Mutational analysis of an antibody Fv against a DUF5689 domain-containing protein

The target was a DUF5689 domain-containing protein from Bacteroidota.

Target sequence: MKKFFILPIGMLFFLYSCDDKEPDAKPNIDLAAESLEFTMEKTGDFEGNVTLTGVVKNVGDAYRSNDGQQTIQLLEKPASGKSMVLVSKKFKDLDAGATLEIEHIVQSWRTSQEFPPSFILRISFDPDLYIDGNPQNDDSNAGNNSIERRGQEINELF

Starting Fv, numbered sequentially along each chain: VH: EVQLQQSGGELAKPGASVKMSCKSSGYSLAGIDIHWAKQAAGAGLEWIGYIDPDTGETAYNAAFKGKATLAADKSSSTAYMAAAALTSEDSAVYYCARDYEYGFDYWGQGTTLTVSS VL: DVLMTQAPLTLPVSLGDQASISCRSSQALRQYYSVAALEWYLQKPGQSPALLIYKVSERASGVPDRFSGSGSGTDFTLKISRVEAEDLGVYYCFQGGTASFTFGGGTKLEIK

All structures were predicted, and all binding outcomes were computed from them rather than measured.

Step 1. In the starting Fv, light-chain Gly97, which grazed target Ser80 and Gly81, was mutated to Ala. The variant won on predicted affinity and became the template, the best design so far and the basis for further mutations. Alanine made the same marginal contacts, leaving the gain without a local explanation, although heavy-chain Ile32 now met target Pro127.

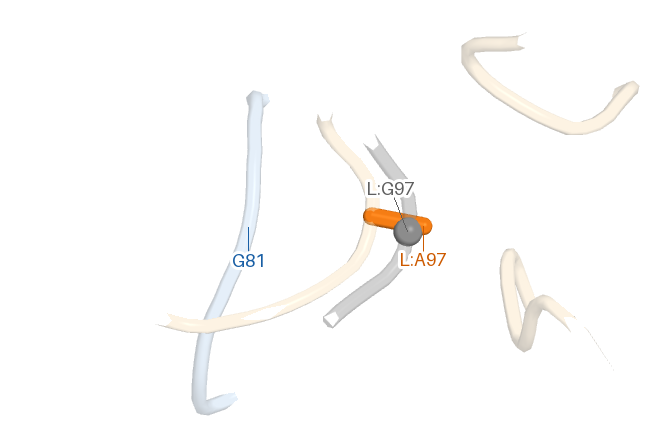
Light-chain Gly97 to Ala beside target Gly81, with the old side chain gray, the new one orange and target residues blue. In every panel, a dashed line is a polar contact in that particular model; some don't hold up in repeat predictions, and the text doesn't count them.

Step 2. Light-chain Tyr33 to Thr was paired with Ser34 to Arg. Both original residues hydrogen-bonded to target Glu76; the tyrosine also bonded to Gln113 and lay against Val106, Trp109 and Pro117. The variant was expected to bind more weakly than the template and was discarded. Threonine retained only target Glu76 and Val106, while arginine merely brushed Ser108. Losing the aromatic packing or the serine's bonds probably contributed.

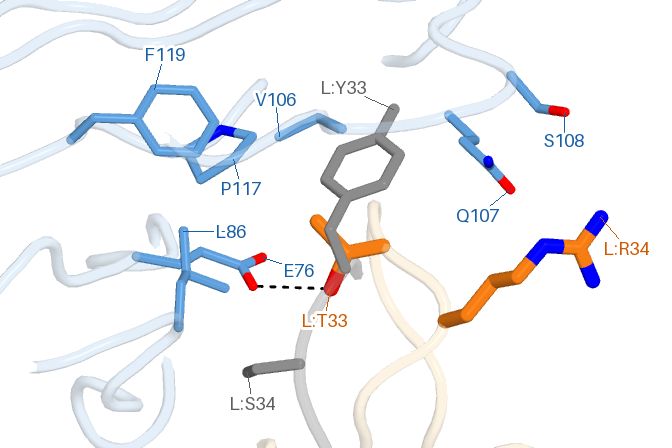
Light-chain Tyr33 to Thr and Ser34 to Arg, with target Glu76, Val106, Ser108 and Pro117.

Step 3. Heavy-chain Glu101 to Ser was paired with Tyr102 to Asp. The glutamate had hydrogen-bonded to target Gln73 and Ser124, and the tyrosine had rested on Val85. The variant was predicted to bind better and became the template. Both new residues made only faint contacts, but heavy-chain Arg98 gained packing against target Pro127, as did heavy-chain Tyr100 against target Arg122 and Ser124. Smaller side chains may have let the loop settle.

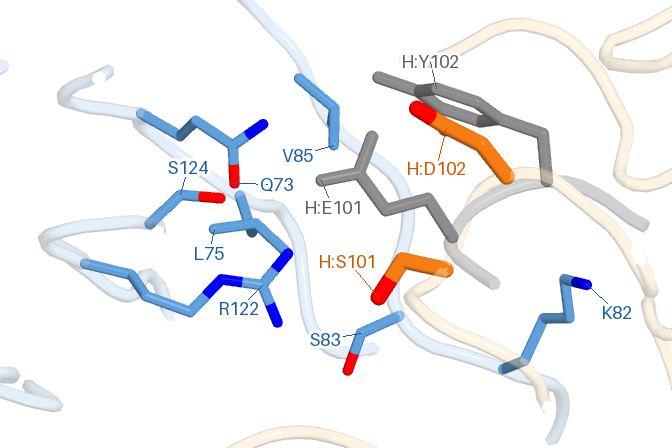
Heavy-chain Glu101 to Ser and Tyr102 to Asp, with target Gln73, Val85, Arg122 and Ser124.

Step 4. Light-chain Tyr32, which contacted target Pro116 and Pro117 and bonded through its backbone to Glu76, was mutated to Phe. This left predicted affinity about unchanged, and the template was kept. Phenylalanine packed against all three residues, suggesting that the hydroxyl added little here.

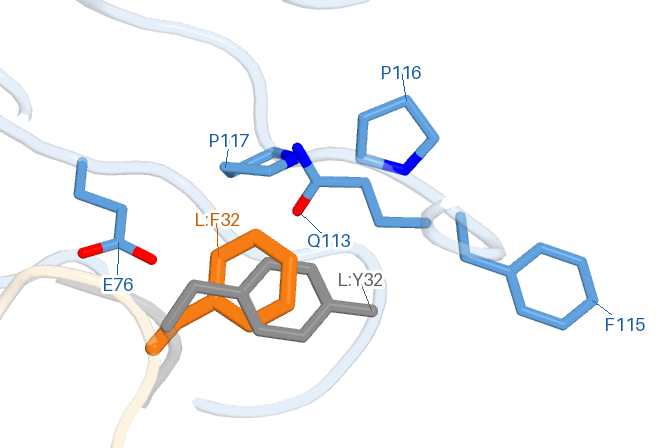
Light-chain Tyr32 to Phe, with target Glu76, Pro116 and Pro117.

Step 5. Light-chain Thr98, which shared a backbone hydrogen bond with target Gly81, was mutated to His. The complex was predicted to be tighter, and the mutation was retained. Histidine only skimmed target Ser80, while the heavy-chain Gly31 backbone gained a bond to target Arg122, so the benefit may have been indirect.

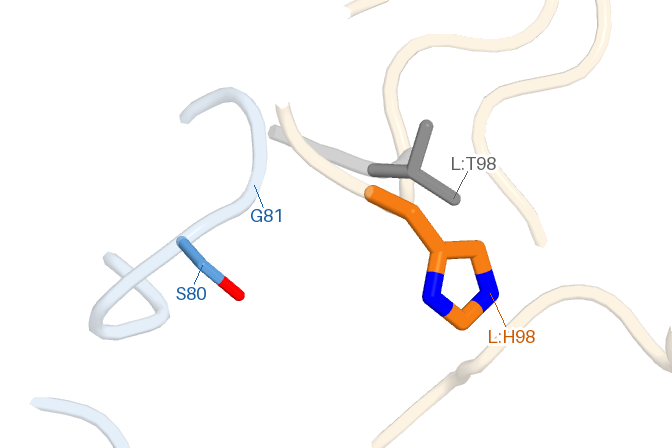
Light-chain Thr98 to His, with target Ser80 and Gly81.

Step 6. Heavy-chain Phe104 to Asp was combined with light-chain Val35 to Trp and Lys55 to Thr. On the target, the phenylalanine had grazed Lys82 and the valine Met84; the lysine had contacted Met84 and bonded to the Val85 backbone. The variant lost heavily to the template on predicted affinity. Tryptophan met target Pro78 and Met84, threonine kept Met84, and aspartate found no stable partner. The Fv shifted, possibly because of the added bulk or charge, but no single mutation could be blamed.

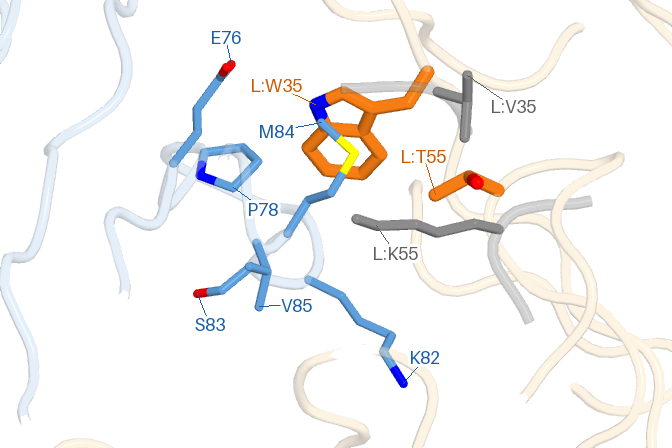
Light-chain Val35 to Trp and Lys55 to Thr, with target Pro78, Met84 and Val85.

Step 7. Heavy-chain Ser28 to Ala and Tyr100 to Phe accompanied light-chain Arg30 to Pro. On the target, the serine had contacted Tyr130, the arginine had brushed Ser80, and the tyrosine had rested on Pro127 while bonding to Ser124 and the Phe125 backbone. The variant was expected to bind about as tightly as the template and was not adopted. Alanine and proline lacked steady contacts. Phenylalanine packed against target Arg122, Ser124 and Pro127 and bonded through its backbone to Arg122, perhaps offsetting the losses.

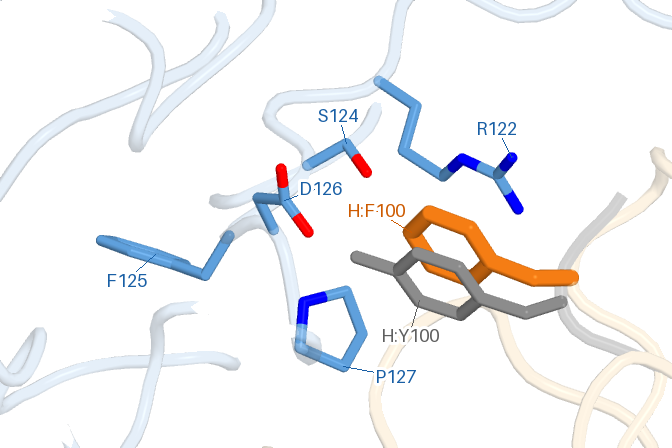
Heavy-chain Tyr100 to Phe, with target Arg122, Ser124, Phe125 and Pro127.

Step 8. Heavy-chain Asp54, which had no persistent target contact, was mutated to Arg. The variant was predicted to bind about as well, and the template stood. Arginine scarcely reached target Ser146, probably too peripheral a contact for the charge reversal to matter.

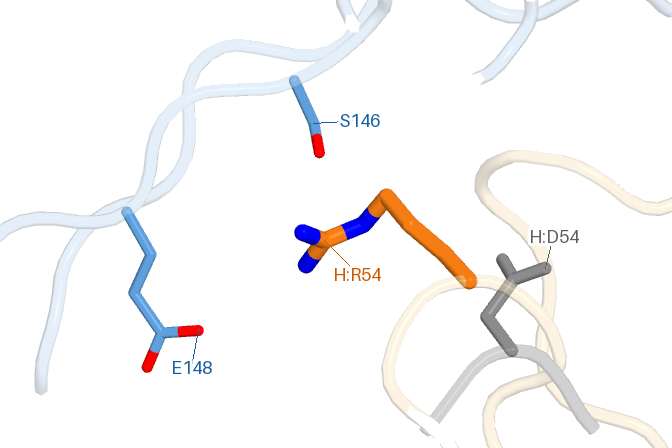
Heavy-chain Asp54 to Arg, with target Ser146 and Glu148.

Step 9. Heavy-chain Ala30, which lacked a stable target partner, was mutated to Thr. Computed affinity stayed essentially unchanged, and the template was kept. Threonine did not engage the target either, which likely explained the tie.

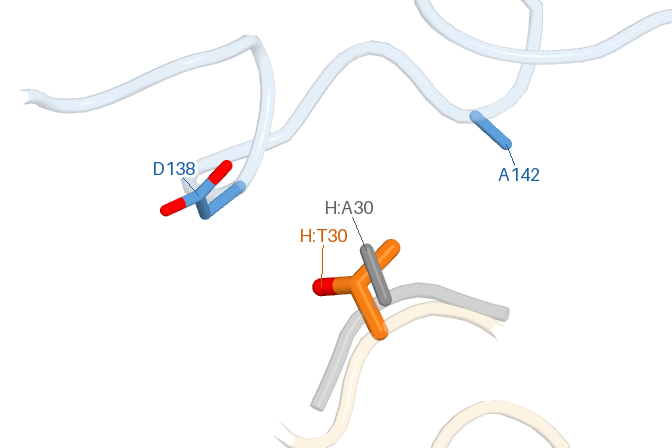
Heavy-chain Ala30 to Thr, with target Asp138 and Ala142.

Step 10. Heavy-chain Tyr100 to Phe was paired with light-chain Tyr32 to Phe. Both tyrosines had bonded to the target Phe125 backbone; the first also engaged Ser124 and Pro127, and the second Pro78 and Pro117. The complex was predicted to be looser, and the pair was dropped. Heavy-chain Phe100 contacted target Arg122 and Ser124, and light-chain Phe32 added target Glu76 and Gln113. Losing both Phe125 bonds along with some Pro127 packing may have mattered, although the contacts did not settle the cause.

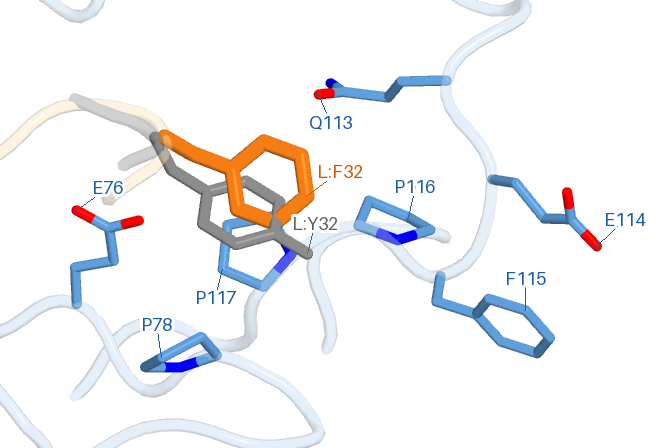
Light-chain Tyr32 to Phe, with target Glu76, Pro78, Gln113, Phe115 and Pro117.

Step 11. Light-chain Ala37 to Leu was paired with Lys55 to Asp. Both original residues lay against target Met84, and the lysine also bonded to the Val85 backbone. The variant lost to the template on predicted affinity by a wide margin. Leucine met target Lys82, aspartate disengaged, and the Fv moved, bringing heavy-chain Asp33 and Asp52 into salt bridges with target Lys77. Extra bulk or negative charge near target Met84 may have displaced it.

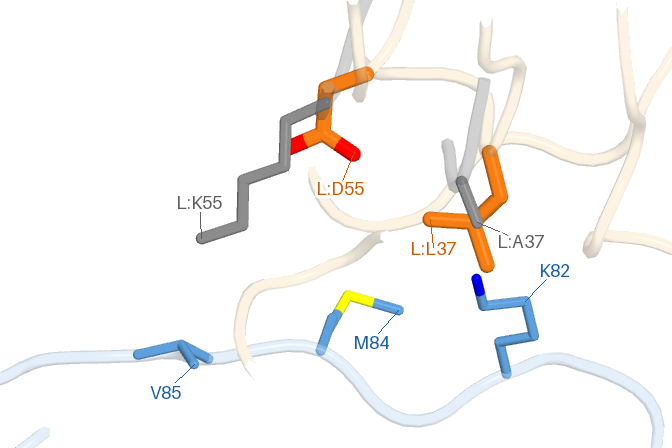
Light-chain Ala37 to Leu and Lys55 to Asp, with target Lys82, Met84 and Val85.

Step 12. Heavy-chain Ile32 to Ser and Tyr100 to Phe accompanied light-chain Val35 to Gly. The isoleucine had no steady contact, the tyrosine engaged target Ser124, Phe125 and Pro127, and the valine grazed Met84. The variant was predicted to bind better and became the template. On the target, serine brushed Arg122, phenylalanine kept Pro127, and glycine stayed near Met84. Heavy-chain Ser101 gained packing against target Met84 and a backbone bond with Val85, suggesting that the smaller residues together allowed a closer fit.

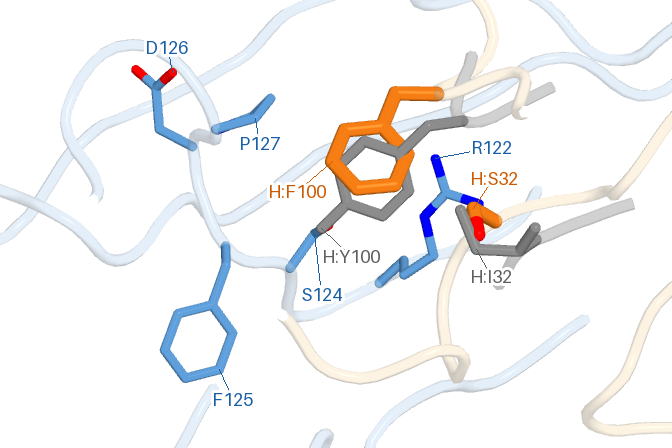
Heavy-chain Tyr100 to Phe and Ile32 to Ser, with target Arg122, Ser124 and Pro127.

Step 13. Heavy-chain Arg98 to Ile was combined with light-chain Lys55 to Ala and Ser61 to His. The arginine had contacted target Pro127, the lysine Met84 and Val85, and the serine nothing consistently. Predicted affinity was about unchanged, so the template remained. Of the new residues, only alanine grazed the target, at Met84. New contacts from heavy-chain Tyr27, Phe100 and Ser101 to target Phe125, Gln73 and Leu75, respectively, may have compensated.

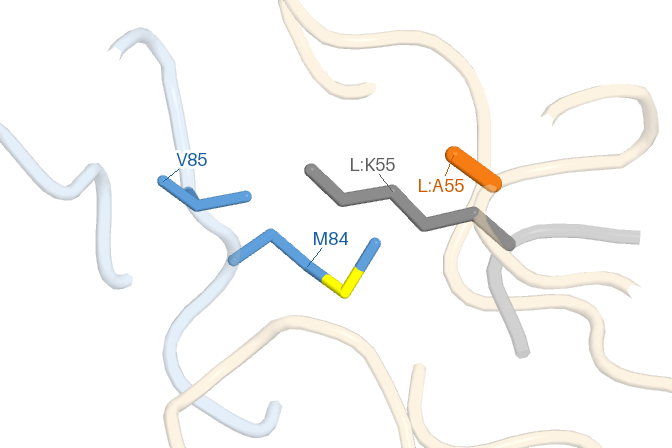
Light-chain Lys55 to Ala, with target Met84 and Val85.

Step 14. Heavy-chain Gly103, in slight contact with target Lys82, was mutated to Tyr. The complex was predicted to be far looser, and the mutation was rejected. Tyrosine added no contacts, while heavy-chain Ser101 lost its hold on target Met84 and Val85, and heavy-chain Glu57 its salt bridge with target Lys77. The loop probably needed glycine's small size or flexibility.

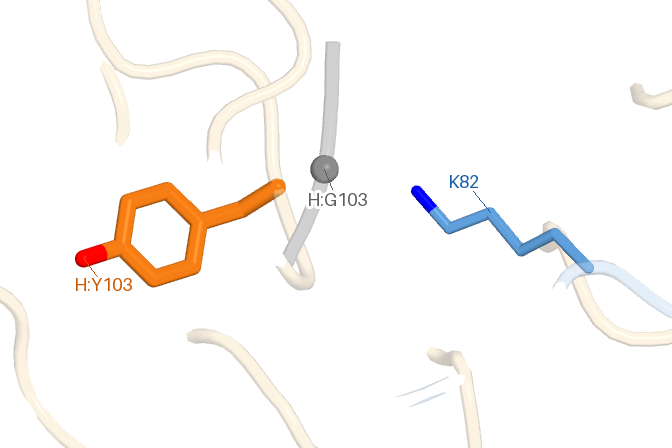
Heavy-chain Gly103 to Tyr, with target Lys82.

Step 15. Heavy-chain Asp102 to Ile was combined with light-chain Ser34 to Asp and Gly96 to Glu. On the target, the aspartate had contacted Val85, the serine had bonded to Glu76 and touched Met84 and Leu86, and the glycine had shared a backbone bond with Lys82. The variant fell far behind the template on predicted affinity. It could not be placed reliably on the target, so its contacts were unknown. Repulsion between light-chain Asp34 and target Glu76 was one possible cause.

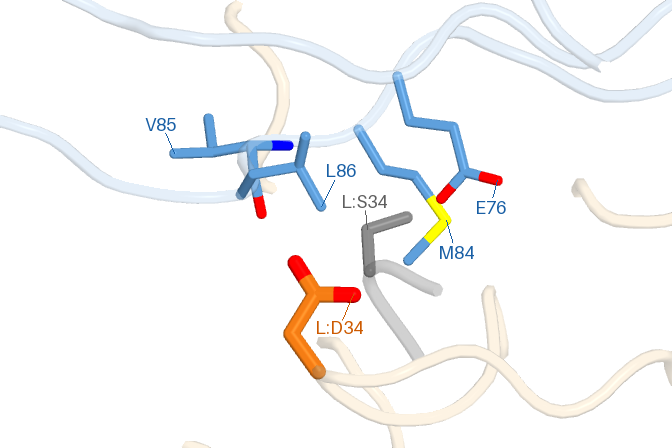
Light-chain Ser34 to Asp, overlaid on the template's pose, with target Glu76, Met84 and Leu86.

Step 16. Heavy-chain Gly31 to Ser was paired with light-chain Ala36 to Val. The glycine backbone had bonded to target Arg122, and the alanine had brushed Met84. The variant was expected to bind more tightly and became the template. Both contacts persisted, serine added packing against target Ser124, and heavy-chain Ser101 reached target Leu75. This extra packing plausibly helped, although neither mutation was tested alone.

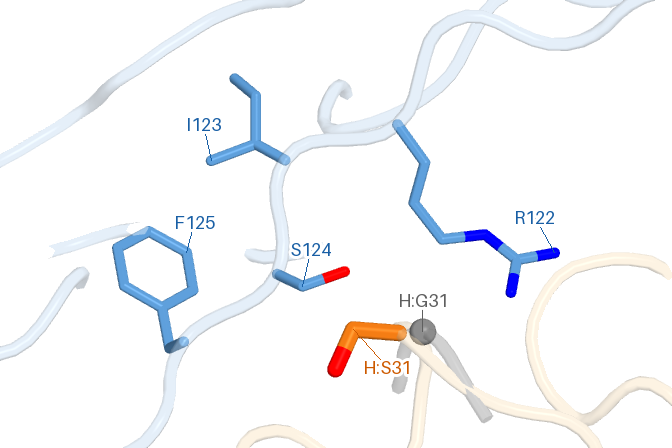
Heavy-chain Gly31 to Ser, with target Arg122 and Ser124.

Step 17. Heavy-chain Ser101, which contacted target Leu75 and Met84 and shared a backbone bond with Val85, was mutated to Gly. The variant was predicted to bind about as well and was not adopted. Glycine kept only the backbone bond, suggesting that this mattered more than the side chain.

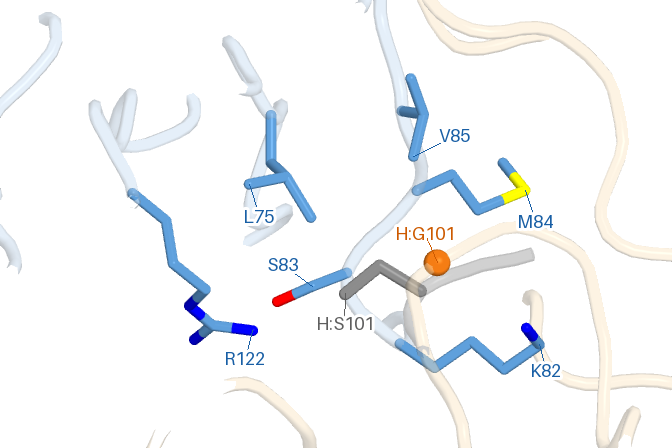
Heavy-chain Ser101 to Gly, with target Leu75, Met84 and Val85.

The best design was that of step 16, which had a confidently modelled interface and was predicted to bind far better than the starting Fv.

Final sequence: VH: EVQLQQSGGELAKPGASVKMSCKSSGYSLASSDIHWAKQAAGAGLEWIGYIDPDTGETAYNAAFKGKATLAADKSSSTAYMAAAALTSEDSAVYYCARDFSDGFDYWGQGTTLTVSS VL: DVLMTQAPLTLPVSLGDQASISCRSSQALRQYYSGVALEWYLQKPGQSPALLIYKVSERASGVPDRFSGSGSGTDFTLKISRVEAEDLGVYYCFQGAHASFTFGGGTKLEIK

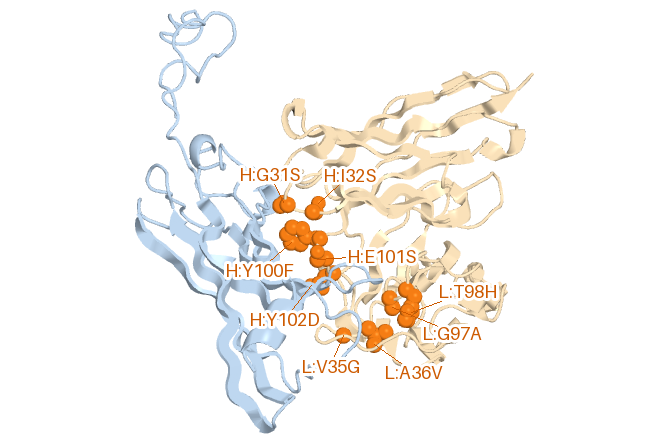
The final complex, with the target pale blue, the Fv pale orange and side chains that differ from the start as orange spheres.

Overall, the predictions favored a close fit around target Lys82, Met84 and Val85. Heavy-chain Asp99 and light-chain Glu39 formed salt bridges with target Lys82, as did heavy-chain Glu57 with target Lys77, although these acids were never varied. Light-chain Gly96 and a small residue at heavy-chain 101 supplied backbone bonds to target Lys82 and Val85. Aromatic Tyr33 and small, polar Ser34 of the light chain held target Glu76, while heavy-chain Ser31 and an aromatic ring at heavy-chain 100 covered target Ser124.

The predictions also favored compact residues at heavy-chain 32 and 102 and light-chain 35, each tested only in combination, and Ala97 and His98 in the light chain, each tested alone. They argued against replacing heavy-chain Gly103 with a large ring. Less certainly, because the mutations came in groups, they disfavored bulk at light-chain 35 and 37, loss of the light-chain Tyr33 ring, either charge at light-chain 34, and acids at light-chain 55 and 96 or heavy-chain 104.